The binder covers a beta sheet and its adjoining loops on an LRRCT domain-containing protein from Euarchontoglires. This surface has a strand near the amino terminus, a patch of leucines and aromatic side chains, and several charged residues.

Target sequence: MRVIQGSSARLLRLLNSNKFTLIGDNAFTGLSHLQYLFIENNDIWALSKFTFRGLKSLTHLDLRGNALNCDCKVKWLVEWLSHTNTTVAPIYCASPPRFQEHKVQDLPLREFDCITTDFVLYQTLSFPAVSAEPFLYSSDLYLALAQPGASACTILKWDYVERQLRDYDRIPGTCA

Starting binder: SITMTIEEAMDLAMANGYSPTNLSEAFNYIMDYAAEEDVDLAFEADSDDEDEEPTIEEIEAFKAQLEEVAAERAAQ

Co-folded model of the target and the binder:
């Protein structure tokens, strides 16, 4: 019989064996004392370069059993893995085909410049909308959505850290 | 400090509205509760009982036992 002491419990974060596809940049904000992070066996296909920022005490990370897409946006992860003191079990790419089953830790950094002339899907919003109006307030970017049949205006805010729109507020009435 | 079994900890999380099918939320509730209330979480391990800090192997055993209990509760 062993125990995990209460004083040690906050050093662990157990997110394994779920259906996560992405991890938000702020998911680990304020966890500077975290030593063990388990996120294996999810459906994670991409990670932001800010995902592990601030985890200054991290000694063990498990990312195995995800479906990483090793395109140019993975360059930061290859660099981080090559310089970190955190113990990270080998993780493997699921895509694209030329890197399928390649170890992320061994990917060639020189091939990972993000240069594209094609439009790509950036974010899908789950809000049905009849119109969308961007605006600036106090140097922050917002998006006002007018939804069909809704009695409220949905306001999204651009997250400069996560680089995506997220829910911010709902204002009763129509978007004016 | 108080000692709680993994089964008791999972039952506590469920009593507080956390589903055993949402592992991350249930597990994080349990760990936050243990930290805030100074509760020791008991589990089965192959090592000596008097060790002060668990090894990574013991932490993985603890995690696997949490997963096993969560699966059992989800099947009920």
């Amino acid at each position: 019989m062993r125990v995990i002491q209460g004083s040690s419990a906050r050093l662990l974060r157990l997110l394994n064996s779920n259906k996560f596809t992405l991890i938000g940049d702020n998911a680990f904000t304020g966890l500077s004392h975290l030593q063990y992070l388990f996120i294996e066996n999810n459906d994670i296909w991409a990670l932001s370069k800010f995902t592990f920022r601030g985890l200054k005490s991290l000694t063990h990370l498990d990312l195995r059993g995800n479906a990483l897409n090793c395109d140019c946006k993975v360059k930061w992860l290859v660099e981080w893995l090559s310089h970190t003191n955190t113990t990270v079990a080998p993780i493997y790419c699921a895509s694209p085909p030329r890197f399928q089953e390649h170890k992320v830790q061994d990917l060639p950094l020189r091939e990972f410049d993000c240069i594209t002339t094609d439009f790509v899907l950036y974010q899908t919003l789950s809000f049905p909308a009849v119109s969308a109006e961007p605006f600036l307030y106090s140097s922050d970017l917002y998006l006002a959505l007018a939804q069909p049949g809704a009695s409220a205006c949905t306001i999204l805010k651009w997250d400069y850290v996560e680089r995506q729109l997220r829910d911010y507020d709902r204002i009763p009435g129509t978007c004016a | 400090s108080i000692t709680m079994t993994i089964e008791e900890a999972m039952d506590l999380a469920m009593a507080n509205g956390y589903s055993p099918t949402n592992l991350s939320e249930a597990f994080n509730y349990i760990m936050d509760y243990a930290a805030e209330e100074d509760v020791d979480l008991a589990f089965e391990a192959d090592s000596d009982d008097e060790d002060e800090e668990p090894t990574i192997e013991e932490i993985e055993a603890f995690k696997a036992q949490l997963e096993e209990v969560a699966a059992e509760r989800a099947a009920q």

None of these binders has been made or assayed, and all structures and binding effects are predictions. Initially, the binder's second strand pairs with the target's Arg2, Ile4 and Gly6. Its second helix lies over the target's Leu12 and Leu14, and its third helix reaches the target's Tyr36 and Phe38.

The first variant changes binder phenylalanine 43 to methionine. This strand residue forms a backbone hydrogen bond with the target's Arg2 and rests against Arg2, Val3 and Ile4. The variant is predicted to bind worse and is set aside. Methionine keeps the hydrogen bond but loses Val3, suggesting that a broad ring fills the site better than a flexible chain.

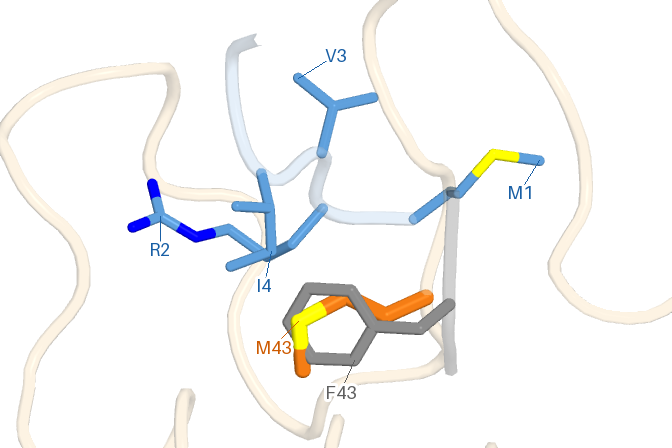
Phenylalanine 43 to methionine beside target Met1 through Ile4, with the old side chain gray, the new one orange and target residues blue. Here and below, any dashes link polar atoms that lie close in one sampled model; some don't hold up in repeat predictions, and the text doesn't count them.

In the binder's third helix, glutamate 60 to leucine replaces a side chain that touches the target's Phe38 and lies near its Asp62. This substitution is expected to enhance affinity and is kept. Leucine still meets Phe38, probably offering the ring a better nonpolar partner while removing repulsion from Asp62.

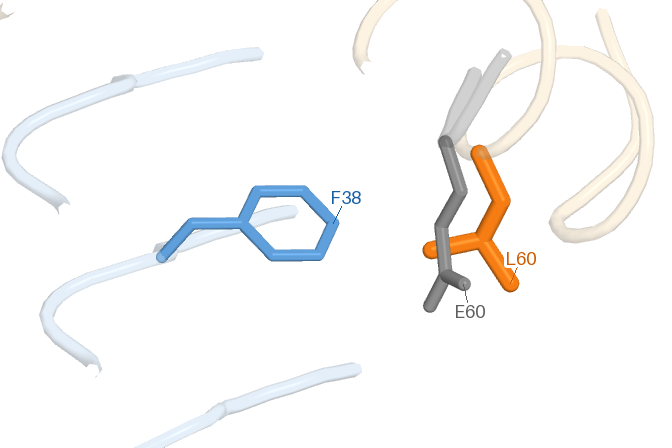
Glutamate 60 to leucine beside target Phe38.

The next variant combines leucine 23 to isoleucine with isoleucine 59 to leucine. The binder's Leu23, in the second helix, grazes the target's Asn16 to Asn18, while Ile59 sits against target Tyr36 and Phe38. The pair ranks lower than the best design so far and is dropped. Position 23 stays peripheral, but Leu59 loses Phe38, a plausible though unseparated cause.

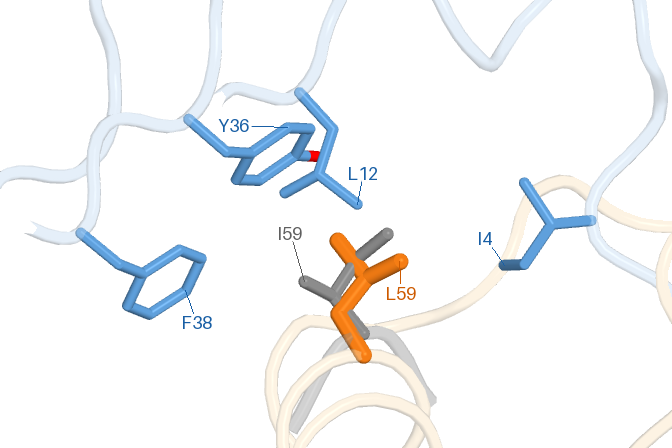
Isoleucine 59 to leucine among target Ile4, Leu12, Tyr36 and Phe38.

Serine 24 to aspartate and leucine 60 to lysine alter binder residues that contact the target's Leu15 and Phe38, respectively. Together they are expected to reduce affinity sharply, and neither is retained. Asp24 still meets Leu15, whereas Lys60 leaves Phe38 and only brushes target His60. Both put charge beside nonpolar surface, so either could be responsible.

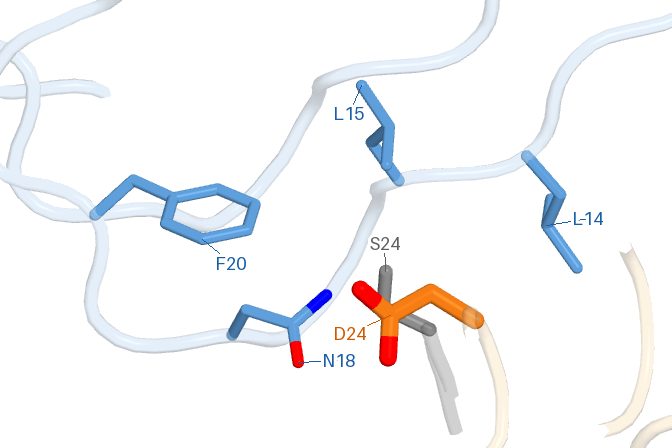
Serine 24 to aspartate near target Leu14, Leu15, Asn18 and Phe20.

Proline 54 to leucine is paired with isoleucine 56 to tyrosine. The binder's Pro54, in the loop before the third helix, touches target Ile4, and Ile56 touches target Tyr36 and His60. This variant is predicted to bind better, and both substitutions carry forward. Leu54 adds contact with the target's Arg2 and Tyr56 with its Phe38, while binder Phe27 gains target Leu12 and Arg13 and binder Met31 loses Leu12. Broader packing probably helps, although the credit cannot be divided.

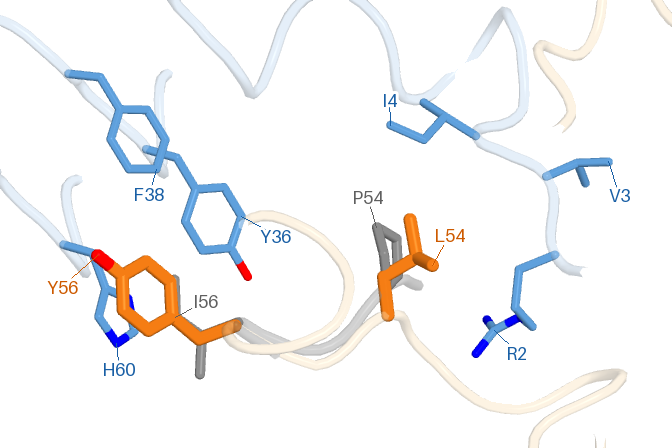
Proline 54 to leucine and isoleucine 56 to tyrosine with target Arg2, Ile4, Tyr36, Phe38 and His60.

In the second helix, methionine 31 to phenylalanine changes a residue resting on the target's Ala9. Predicted affinity is essentially unchanged, so methionine stays. The new ring reaches target Leu12 and Leu14, but binder Phe27 loses Leu12 and Arg13, apparently trading one set of contacts for another.

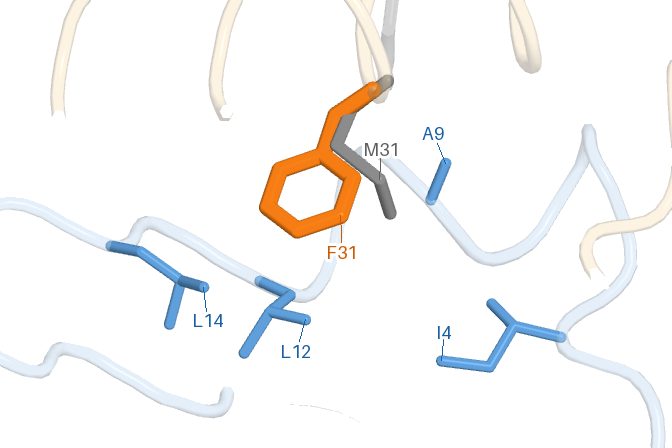
Methionine 31 to phenylalanine among target Ile4, Ala9, Leu12 and Leu14.

Glutamate 36 to tryptophan comes with glutamate 50 to aspartate. The binder's Glu36, in the second helix, forms a salt bridge with target Arg10, and Glu50, in the loop, skims target Arg2. The variant ranks about level and is not adopted. Trp36 finds no stable partner and binder Ala35 loses Arg10, while Asp50 gains a salt bridge with Arg2 and a hydrogen bond to the target's Val3 backbone. These effects may cancel, or may each be small.

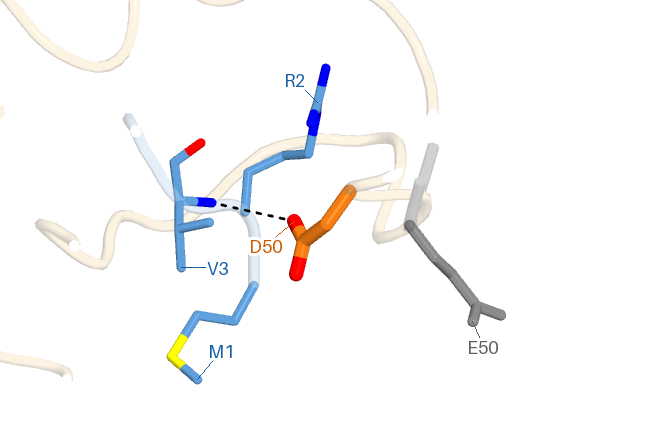
Glutamate 50 to aspartate near target Met1, Arg2 and Val3.

Leucine 41 to isoleucine and glutamate 58 to aspartate come next. The binder's Leu41 pairs through its backbone with target Ile4, and Glu58 lies against target Arg2, forming a salt bridge. No appreciable change in affinity is expected, and the original residues remain. The strand pairing and salt bridge both survive, which may explain why some lost contact with Arg2 is tolerated.

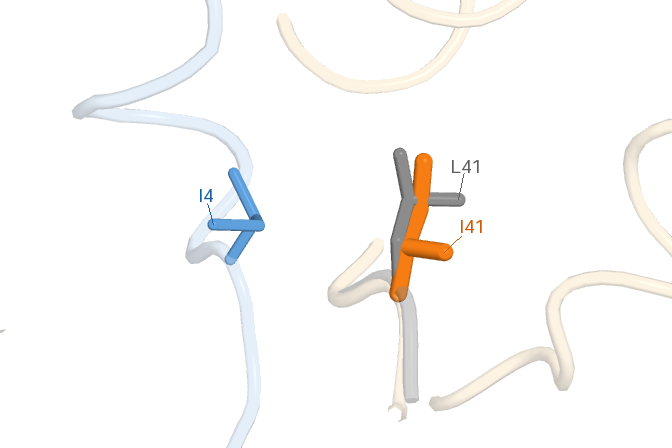
Leucine 41 to isoleucine opposite target Ile4.

Another variant joins phenylalanine 27 to alanine with glutamate 53 to proline. The binder's Phe27 spans target Leu12, Arg13 and Leu14, whereas Glu53 has only glancing contact with target Arg2. The combination ranks higher and becomes the best design so far. Ala27 retains only Leu14 and Pro53 remains marginal, but binder Met31 now reaches target Ile4 and Leu12, and binder Glu50 settles against Arg2. Removing the ring may let the helix seat better, or proline may steady the loop.

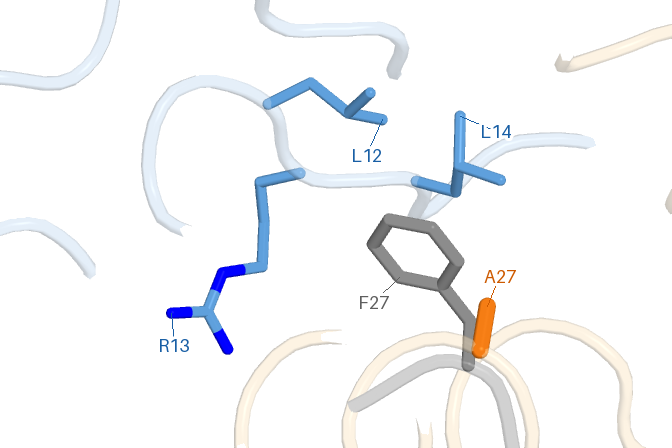
Phenylalanine 27 to alanine beside target Leu12, Arg13 and Leu14.

Leucine 41 to proline and glutamate 44 to isoleucine affect the strand residue paired with target Ile4 and a loop residue that brushes target Met1. The variant is predicted to bind much worse and is discarded. Ile44 meets target Arg2, but Pro41 loses Ile4, and binder Val39 and Asp40 lose their hydrogen bonds to target Gly6. Proline has no amide hydrogen to donate, making disrupted strand pairing the likely cause, though it is not tried alone here.

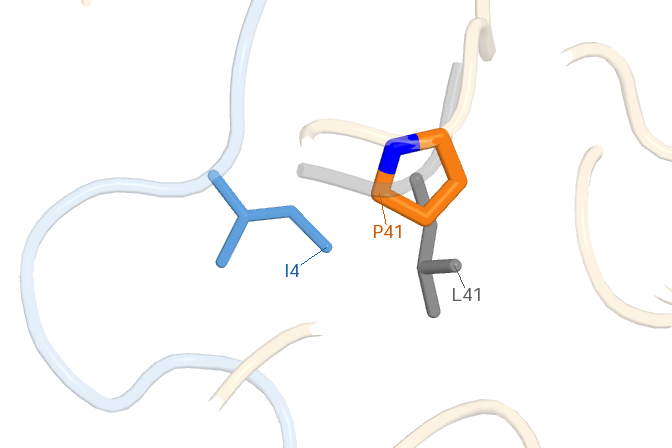
Leucine 41 to proline opposite target Ile4.

Glutamate 36 to phenylalanine again alters the binder's salt-bridge partner for target Arg10. Expected affinity holds steady, and glutamate is left in place. The ring makes no lasting target contact, so the salt bridge appears dispensable.

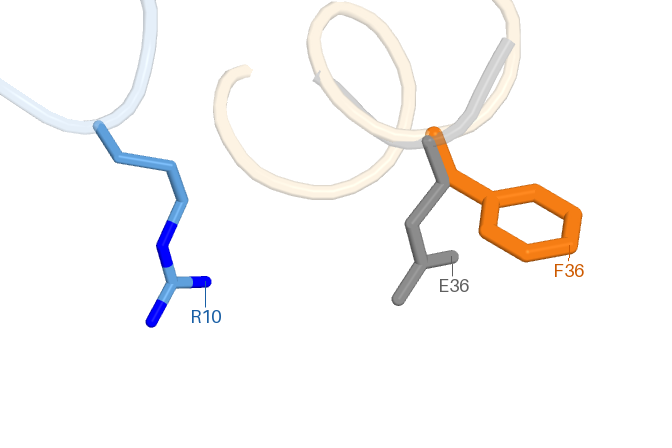
Glutamate 36 to phenylalanine near target Arg10.

The following variant repeats glutamate 36 to phenylalanine and adds phenylalanine 43 to proline, at the strand position that engages target Arg2, Val3 and Ile4. It ranks far lower and is abandoned. Pro43 touches only target Met1, losing the original packing and backbone bond, and new hydrogen bonds elsewhere evidently fail to compensate. Because Phe36 alone is neutral, the proline is probably responsible.

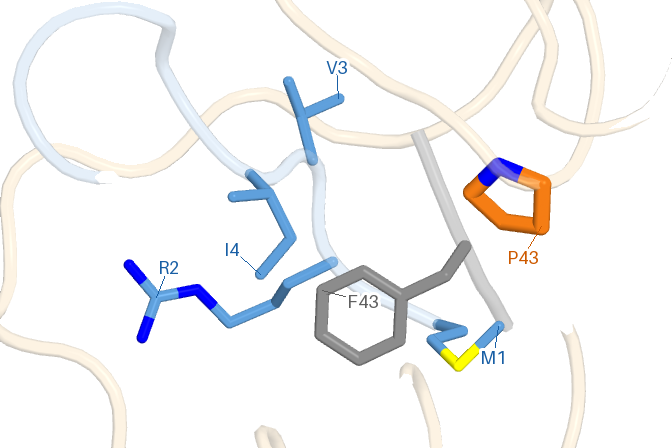
Phenylalanine 43 to proline beside target Met1 through Ile4.

Glutamate 50 to aspartate now appears alone. In the best design so far, Glu50 lies against target Arg2, forms a salt bridge with it and hydrogen-bonds to the target's Val3 backbone. The variant is predicted to bind about as well, and Glu50 stays. Aspartate preserves both polar interactions, suggesting that either acid suits this site.

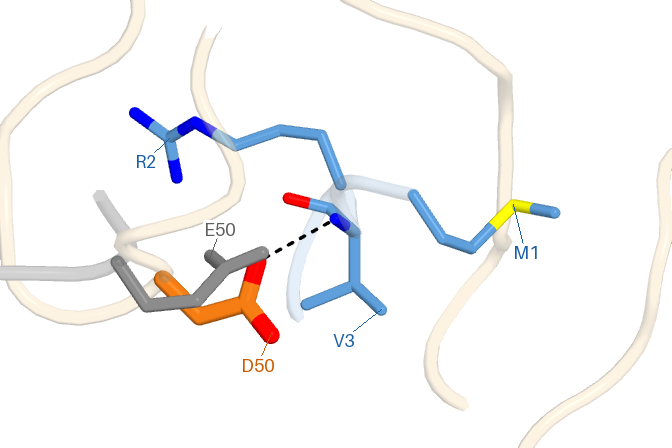
Glutamate 50 to aspartate with target Met1, Arg2 and Val3.

Alanine 34 to tyrosine enlarges a second-helix residue that lightly touches the target's Gly6 and Ala9. It is expected to reduce affinity greatly and is rejected. Tyrosine rests on Ala9, and binder Met31 loses target Ile4. These modest shifts hardly explain the penalty, but the ring may crowd the space beside the paired strands.

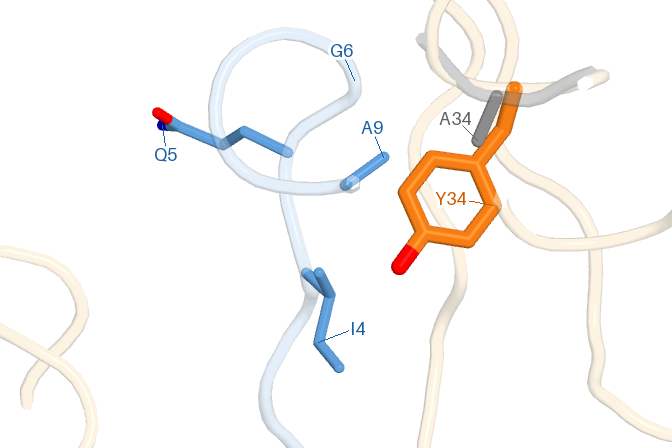
Alanine 34 to tyrosine near target Ile4, Gln5, Gly6 and Ala9.

Proline 53 to leucine accompanies tyrosine 56 to methionine. The binder's Pro53 grazes target Arg2, and Tyr56 covers target Tyr36, Phe38 and His60. This variant is predicted to bind worse and is not kept. Both new residues retain those partners, but binder Glu50 loses its hold on target Arg2 and Val3. A looser loop or the loss of aromatic packing could account for the result.

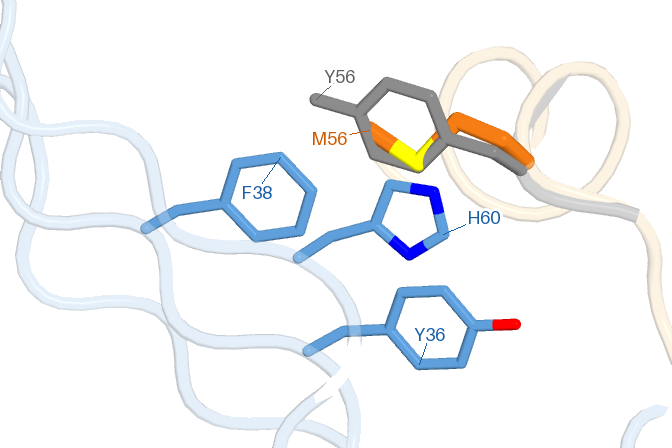
Tyrosine 56 to methionine against target Tyr36, Phe38 and His60.

Leucine 54 to tyrosine changes the loop residue lying on target Arg2 and Ile4. The ranking scarcely moves, and leucine is retained. Tyrosine adds packing and a hydrogen bond at target Val3, but contacts along the binder's second helix rearrange, with Ala27 losing target Leu14 and Met31 losing Ile4. Gains and losses seem to balance.

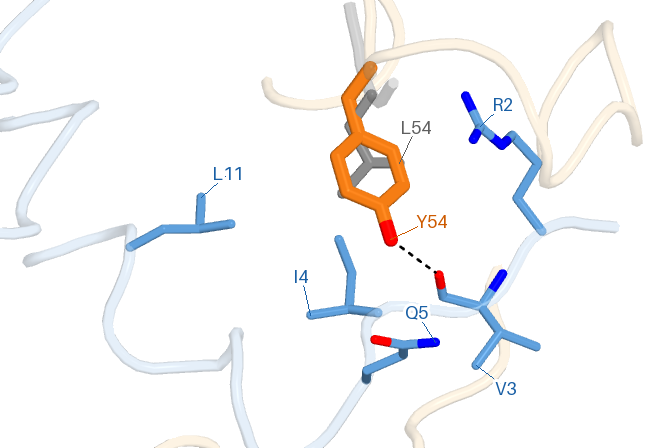
Leucine 54 to tyrosine near target Arg2, Val3, Ile4, Gln5 and Leu11.

The best design overall carries phenylalanine 27 to alanine, glutamate 53 to proline, proline 54 to leucine, isoleucine 56 to tyrosine and glutamate 60 to leucine. It is predicted to bind far better than the starting design.

Final binder: SITMTIEEAMDLAMANGYSPTNLSEAANYIMDYAAEEDVDLAFEADSDDEDEPLTYEEILAFKAQLEEVAAERAAQ

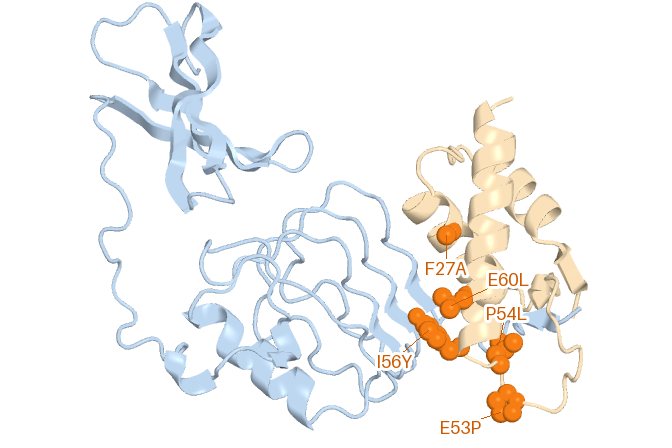
The final complex, with the target pale blue, the binder pale orange and side chains that differ from the start as orange spheres.

For this target, the predictions favor a binder strand that pairs with target Arg2, Ile4 and Gly6, with phenylalanine at binder position 43 and no proline at 41 or 43. The target's patch around Tyr36 and Phe38 is best matched by nonpolar and aromatic side chains: binder Tyr56, Ile59 and Leu60, with charge avoided at 60. In the binder's loop, the favored arrangement has proline at 53, leucine or tyrosine at 54 and an acid at 50 facing target Arg2, whereas the salt bridge from position 36 to target Arg10 seems optional. Along the second helix, the predictions favor keeping position 34 small, and the best design pairs Ala27 with Met31 and leaves Ser24 uncharged beside the target's leucines.